# Side-chain edits in a minibinder against a Rhizobiaceae MIP18 family-like protein

The binder covers a largely nonpolar patch of helix and loop, edged by polar and acidic side chains, on a MIP18 family-like domain-containing protein from Rhizobiaceae. The target sequence may represent one domain of that protein. However plausible they look, all structures and binding effects described here are computed, not measured.

Target sequence: MPQLEPGSVQQTEAIHKALEIVIDPELGRSIVDIGLIYAIRSDIDGNVVVTMTTTAPGCPATSFLVEAVRNCVADLESIGTVEVNLTYDPPWTPERMAS

Starting sequence of the 83-residue binder: SLSKFEQARLIFENALEAVRKGKLSVKMLAMVMEFAGEQLEESSPEELEELIRLIEEGAKDLDEDHRRVFEDFKRFIEELRNR

Backbone model:
């Protein structure tokens, strides 16, 4: 299989846009707007890696958010596999929110 | 921080707004409402009655498929209330 490299800008932009519907239940805002999505990578076969965080480690909503992201991306056209990489490095801060 | 009931209510209100904007699929709505329902386990009967009213008022004008998800959520809440 090819190495995971950036796919088209159009595909990664579509993934980022689609993730706007995923809401963080603690803050009541889109996970995109509050800056929980650190990176999106895709390859030419549509295999996707989303790197994300949550507002705090150990939040009860963590597994819900990871699963919601995975399902949201998997529902898009031309998607192969979806991997969600949860990280707290760097830790999230409120400065990541869209103004 | 928000209580479990307040989290569930916020999830419902945001999901309803997203559905009205055409931004939330039926599949995603079902996942979101299932998570909201998990937060309601220890809610008081008064809180559950309030949420039932909000669902009835907010979901009445939606398309059938999205409305069915909210009706299933309401039915779950009615079952919790009756325990």
């Amino acid at each position: 299989m090819p190495q995971l490299e950036p796919g088209s800008v159009q595909q990664t932009e579509a993934i980022h846009k689609a993730l706007e519907i995923v809401i963080d239940p603690e803050l009541g805002r889109s996970i995109v707007d509050i800056g929980l999505i650190y990176a999106i990578r895709s390859d030419i076969d549509g295999n996707v890696v989303v790197t994300m965080t949550t507002t705090a480690p150990g939040c009860p909503a963590t597994s819900f958010l990871v699963e919601a992201v995975r399902n949201c991306v998997a529902d898009l056209e031309s998607i192969g596999t979806v991997e969600v990489n949860l990280t707290y490095d760097p830790p999230w801060t409120p400065e990541r929110m869209a103004s | 921080s928000l209580s479990k009931f307040e989290q569930a209510r916020l999830i419902f209100e945001n999901a309803l707004e997203a559905v009205r904007k055409g931004k939330l699929s039926v599949k995603m709505l079902a996942m979101v409402m299932e998570f909201a329902g998990e937060q309601l386990e220890e809610s008081s009967p008064e809180e559950l009655e309030e949420l039932i009213r909000l669902i009835e008022e907010g979901a009445k004008d939606l398309d059938e498929d999205h409305r069915r998800v909210f009706e299933d959520f309401k039915r779950f809440i009615e079952e919790l209330r009756n325990r």

In the starting model, the binder's first helix lays L10, I11 and N14 against target loop residues G28, P25 and I23, respectively. L24, in the following binder loop, meets target I21. The second helix presents K27, M28, M31, V32 and F35, mainly to the target's helical stretch from A61 to D75.

Each mutant carries one binder edit and is compared with the parent sequence, meaning the best design up to that point.

## K27R

The K27R substitution is predicted to perform about as well as the parent sequence. Binder K27, on the second helix, forms a salt bridge with target D75. Arginine preserves the charge and the bridge, and also touches and hydrogen-bonds to target N71. That extra bond brings no evident gain, and lysine stays.

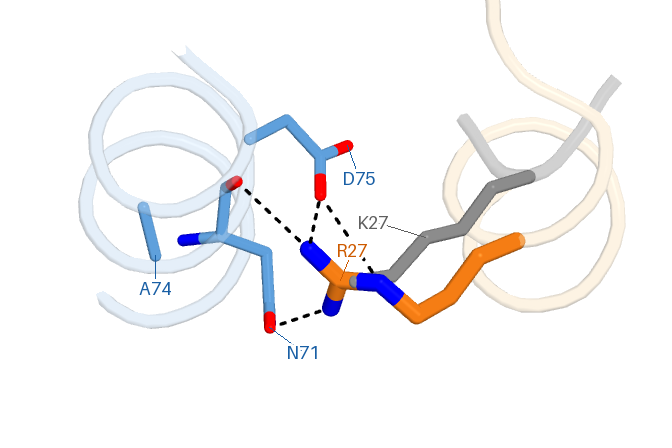
K27R beside target N71, A74 and D75, with the old side chain gray, the new one orange and target residues blue. The close-ups each come from a single predicted structure, whose polar contacts are dashed; the text counts only contacts that most of the models share.

## K23V

K23V appears to impair predicted binding. Binder K23 lies in the loop between the first two helices and only grazes target I21. The valine mutant cannot be placed reliably on the target. So light an original contact does not explain the decline, and the edit is dropped.

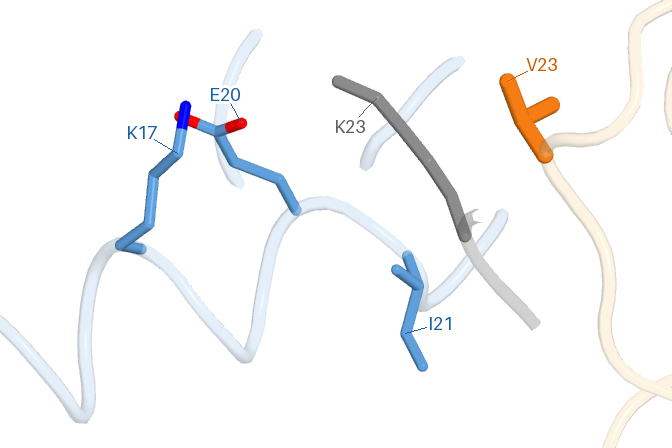
K23V with target K17, E20 and I21.

## M31N

The binder receives M31N, and the computed outcome is a decline in binding. Methionine reaches from the second helix to target E67, A68 and N71, whereas the asparagine mutant has no dependable binding geometry. A short, polar amide is probably a poor cover for the alanine and the neighboring side-chain carbons. Methionine is retained.

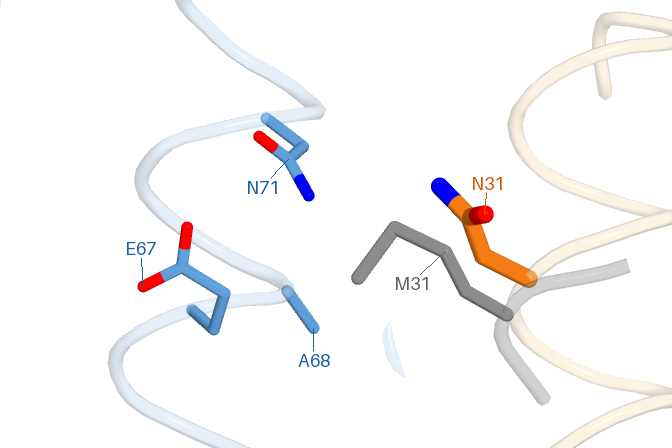
M31N with target E67, A68 and N71.

## K27L

With K27L present, modelled binding appears diminished. Leucine cannot form the salt bridge that binder K27 makes with target D75, and the mutant's placement is uncertain. Since arginine is tolerated, this position seems to favor a long, positively charged side chain. The parent sequence stands.

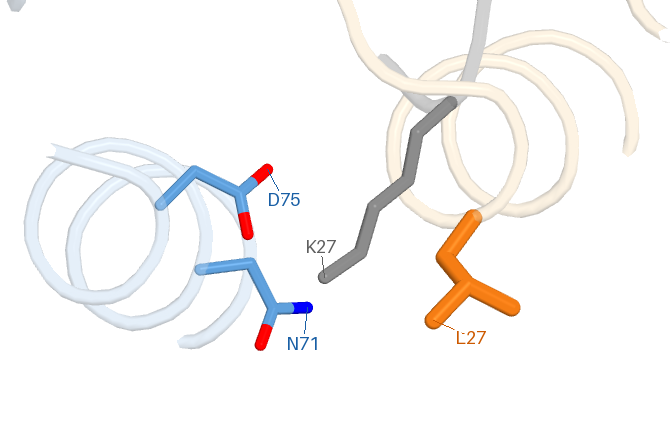
K27L with target N71 and D75.

## K4L

For K4L, the prediction is no appreciable difference. Binder position 4, early in the first helix, makes no consistent target contact as either lysine or leucine. The added nonpolar surface apparently finds nothing to bury itself against, and the edit is not adopted.

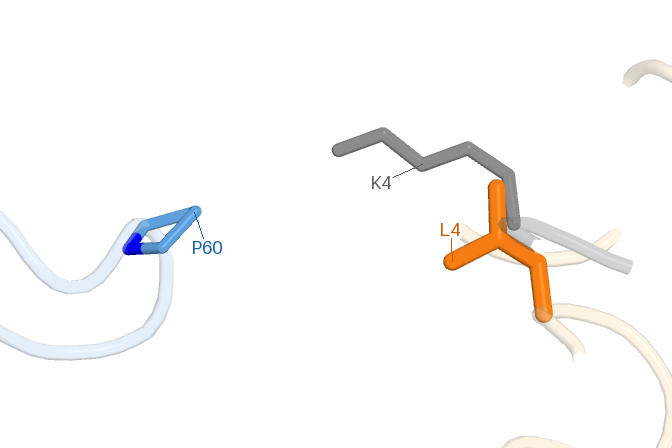
K4L with target P60.

## L24R

In the L24R mutant, the binder's hold on the target is expected to be weaker. Binder loop residue L24 rests against target I21, while the arginine mutant yields no trustworthy arrangement of the complex. A charged group is plausibly ill suited to this nonpolar neighbor, so leucine remains.

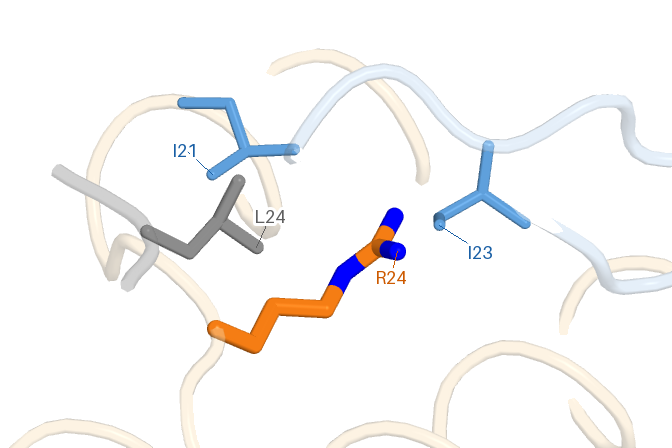
L24R with target I21 and I23.

## K23I

The K23I substitution underperforms the parent sequence in the predictions. Isoleucine might seem a natural partner for target I21, which the binder's lysine just brushes, yet the model does not settle on a way to dock this mutant. Like valine, isoleucine is uncharged and β-branched, and either property could be unfavorable in this loop. It is set aside.

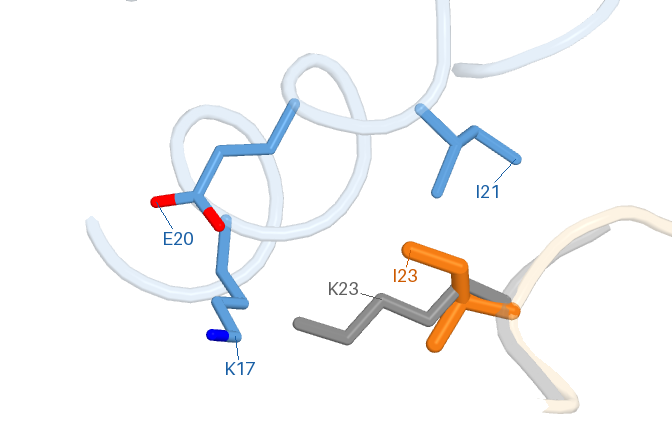
K23I with target K17, E20 and I21.

## F35M

F35M appears to weaken computed binding. Binder F35, on the second helix, contacts target P25, A61 and F64, spanning loop and helix. The methionine mutant has no well-defined position on the target. Although nonpolar, its flexible chain probably cannot replace the broad, flat face of the ring, and phenylalanine is kept.

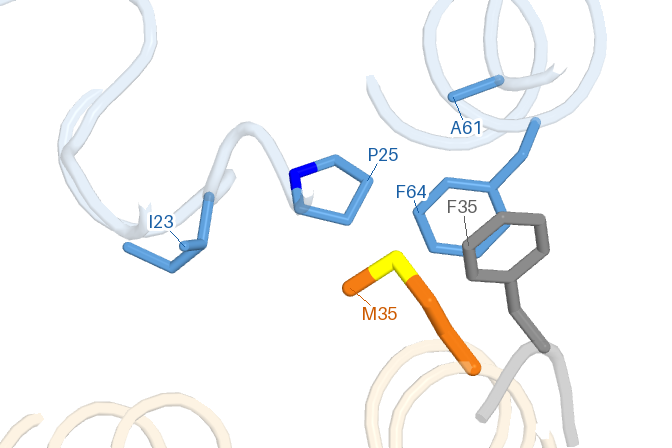
F35M with target I23, P25, A61 and F64.

## F35S

The edit F35S leads to a predicted decline in binding. Serine substitutes a small hydroxyl-bearing side chain for the ring that covers target P25, A61 and F64, and no reliable complex emerges. Together with the methionine result, this suggests a need for aromatic shape as well as nonpolar bulk. The edit is discarded.

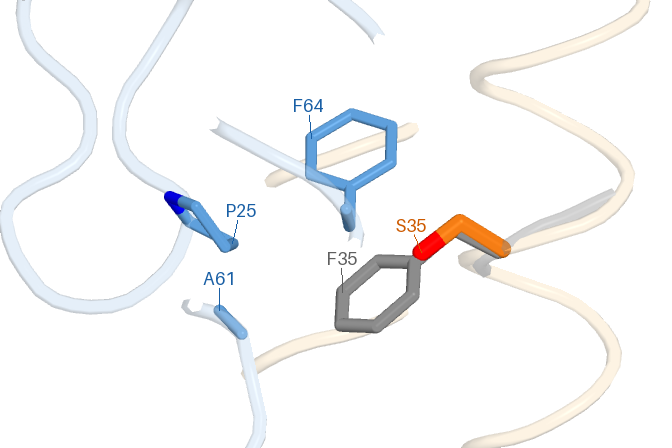
F35S, laid onto the parent sequence's pose, with target P25, A61 and F64.

## K23F

In the presence of K23F, predicted binding is reduced. An aromatic ring replaces the binder lysine that skims target I21, and the docking is again uncertain. Phenylalanine is not β-branched, so the likelier common cause at this position is the exchange of a charged loop residue for a hydrophobic one, although the contacts do not establish this. Lysine stays.

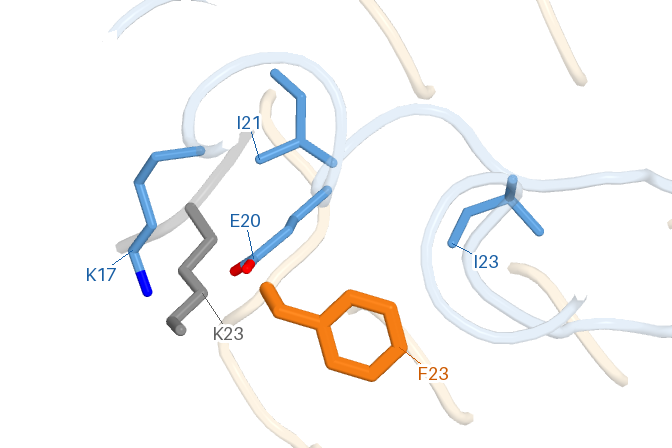
K23F with target K17, E20, I21 and I23.

## I11L

For I11L, the computed verdict is far better. On the binder's first helix, isoleucine touches target P25, whereas leucine reaches both P25 and F64. Moving the branch one carbon outward seems to let the side chain bridge the target's loop and helix.

Elsewhere, binder L2 gains a backbone-to-backbone hydrogen bond with target E26, and binder L10 meets target I23. Binder K23 takes over from L24 in contacting target I21. This mutant becomes the parent sequence.

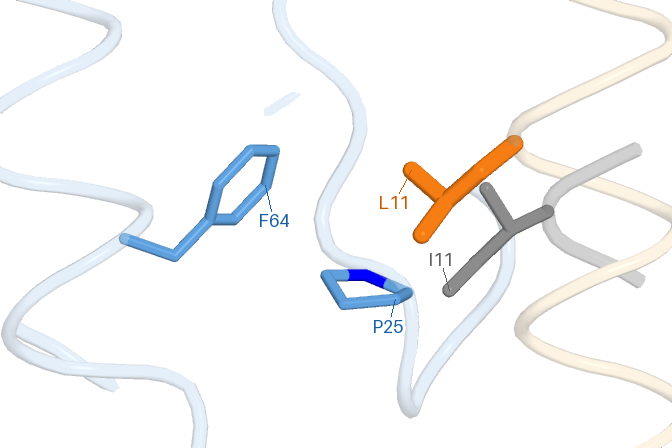
I11L with target P25 and F64.

## L11Y

In the L11Y mutant, the binder's modelled hold is much weaker. The leucine that fits against target P25 and F64 gives way to a larger, rigid ring with a polar tip, and the bound arrangement becomes doubtful. The space probably cannot accommodate tyrosine, and leucine is retained.

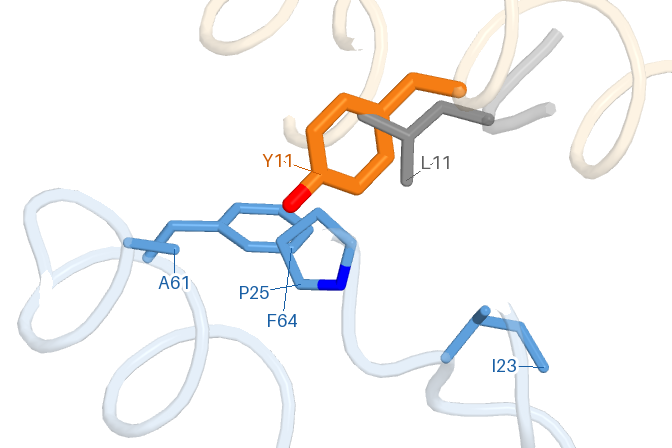
L11Y with target I23, P25, A61 and F64.

## M31A

The M31A substitution is predicted to fall far short of the parent sequence. Binder M31 now lies against target E67 and A68, while alanine makes only a glancing contact with target F64. The backbone hydrogen bond between binder L2 and target E26 also disappears. As with asparagine, the side chain seems to offer too little nonpolar bulk, and the edit is dropped.

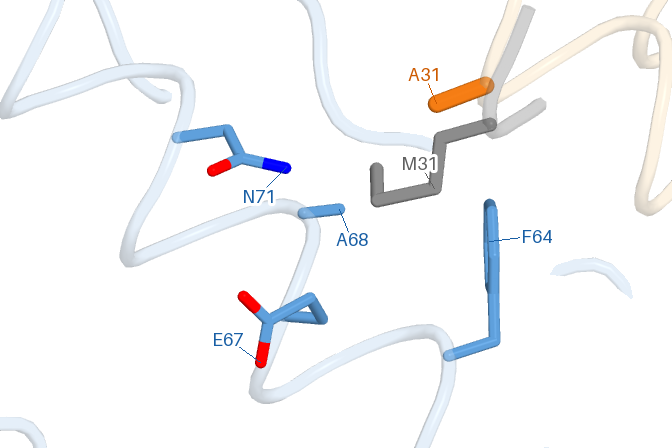
M31A with target F64, E67, A68 and N71.

## L11V

L11V appears to impair predicted binding severely. Valine is shorter than the leucine that spans target P25 and F64, and the mutant cannot be positioned with any certainty. It shares isoleucine's branching near the backbone, which supports the inference that leucine's particular reach and shape matter here. The parent sequence is unchanged.

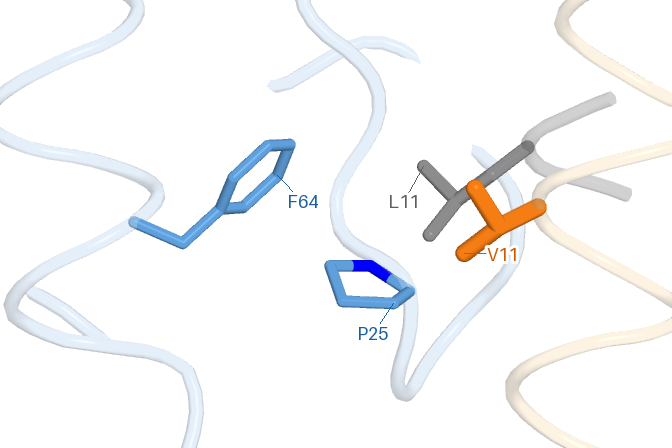
L11V with target P25 and F64.

## L10P

The binder receives L10P, and the computed result is a steep decline. Leucine touches target I23 and G28, but proline retains only G28. Binder L2 loses its backbone bond to target E26, binder Q7 loses contact with the same residue, and binder K23 leaves target I21.

New contacts from binder L24 to target I21 and binder M31 to target N71, and a restored salt bridge from binder K27 to target D75, do not compensate. Proline lacks a backbone amide hydrogen and probably distorts the first helix. It is not carried forward.

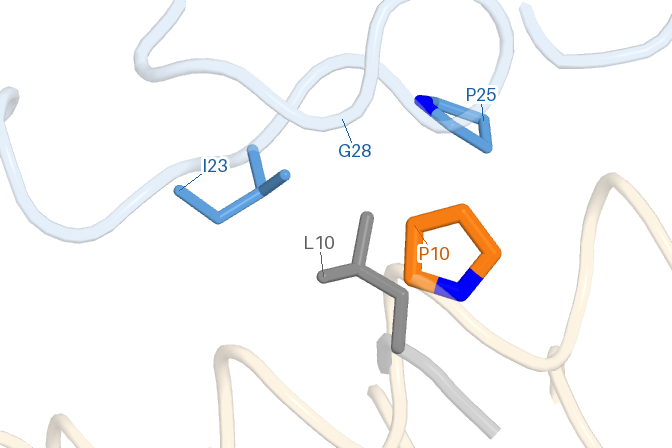
L10P with target I23, P25 and G28.

## M31L

With M31L present, modelled binding appears enhanced. Leucine preserves methionine's contacts with target E67 and A68 and adds target F64. Its branched, nonpolar end plausibly fills the space that alanine and asparagine cannot. The gain comes even though binder L10 loses contact with target I23 and binder K23 with target I21. M31L joins I11L in the parent sequence.

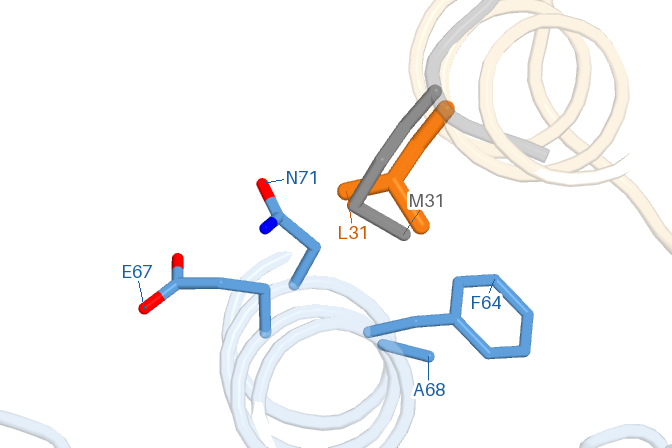
M31L with target F64, E67, A68 and N71.

## M28S

For M28S, the prediction is far worse. Binder M28, on the second helix, covers target A68, N71 and C72. Serine gives up these contacts and instead hydrogen-bonds to target D75. Binder K27 loses a hydrogen bond to target N71, while binder L10 regains contact with target I23. The new polar bond apparently cannot repay the loss of buried nonpolar surface, so methionine stays.

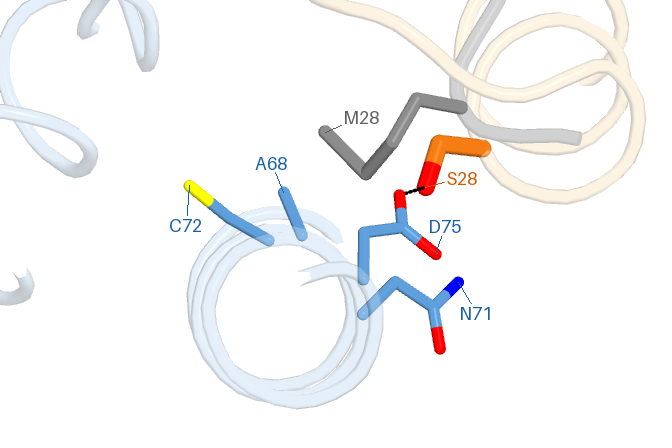
M28S with target A68, N71, C72 and D75.

## L10V

In the L10V mutant, the binder's hold is predicted to be stronger. Both leucine and valine contact target G28, so the local contacts alone do not explain the gain. However, binder L2 now also nestles against target E26 and L27. A smaller side chain that, unlike proline, preserves backbone hydrogen bonding may let the start of the binder settle closer to this loop. The edit is kept.

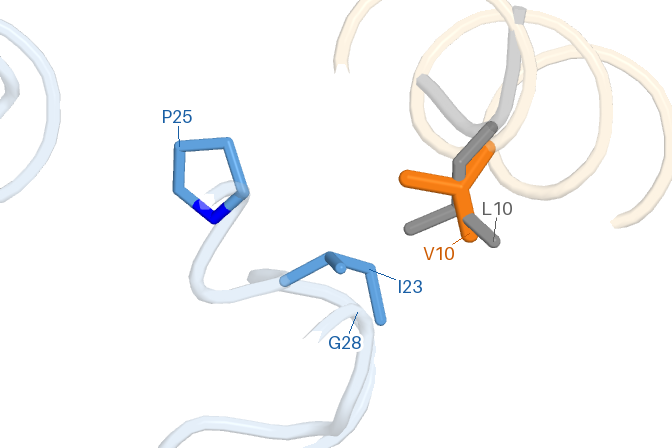
L10V with target I23, P25 and G28.

## The resulting design

The best design overall combines L10V, I11L and M31L. It is predicted to bind far better than the starting design, and its interface is modelled with confidence.

Final binder sequence: SLSKFEQARVLFENALEAVRKGKLSVKMLALVMEFAGEQLEESSPEELEELIRLIEEGAKDLDEDHRRVFEDFKRFIEELRNR

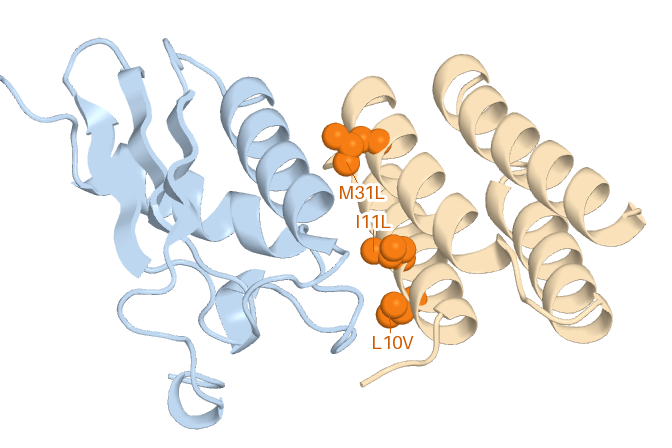
The whole final complex, with the target pale blue, the binder pale orange and side chains that differ from the start as orange spheres.

## What the predictions favor for this target

The predictions favor a closely fitted nonpolar cluster around target F64, which binder L11, L31, V32 and F35 all touch. Position 11 does best with leucine, which also covers target I23 and P25 in the final model; isoleucine, valine and tyrosine fare much worse. Position 31 likewise favors leucine, over methionine and over small or polar residues. Position 35 prefers phenylalanine to methionine or serine, and position 28 benefits from methionine's long reach across target A68, N71 and C72.

Along the target's loop, the models favor compact valine at binder position 10, opposite target G28, with binder L2 bonded to the backbone of target E26. Binder S1, Q7 and N14 also touch this loop, but their side-chain preferences are untested.

At the polar edge, lysine or arginine suits binder position 27 better than leucine in the starting background. Its partner can shift: in the final model, binder K27 hydrogen-bonds to target N71 and binder S25 to target D75.

The predictions argue against hydrophobic replacements for binder K23, arginine at position 24, proline within the first helix, and trading broad nonpolar contact for a single hydrogen bond.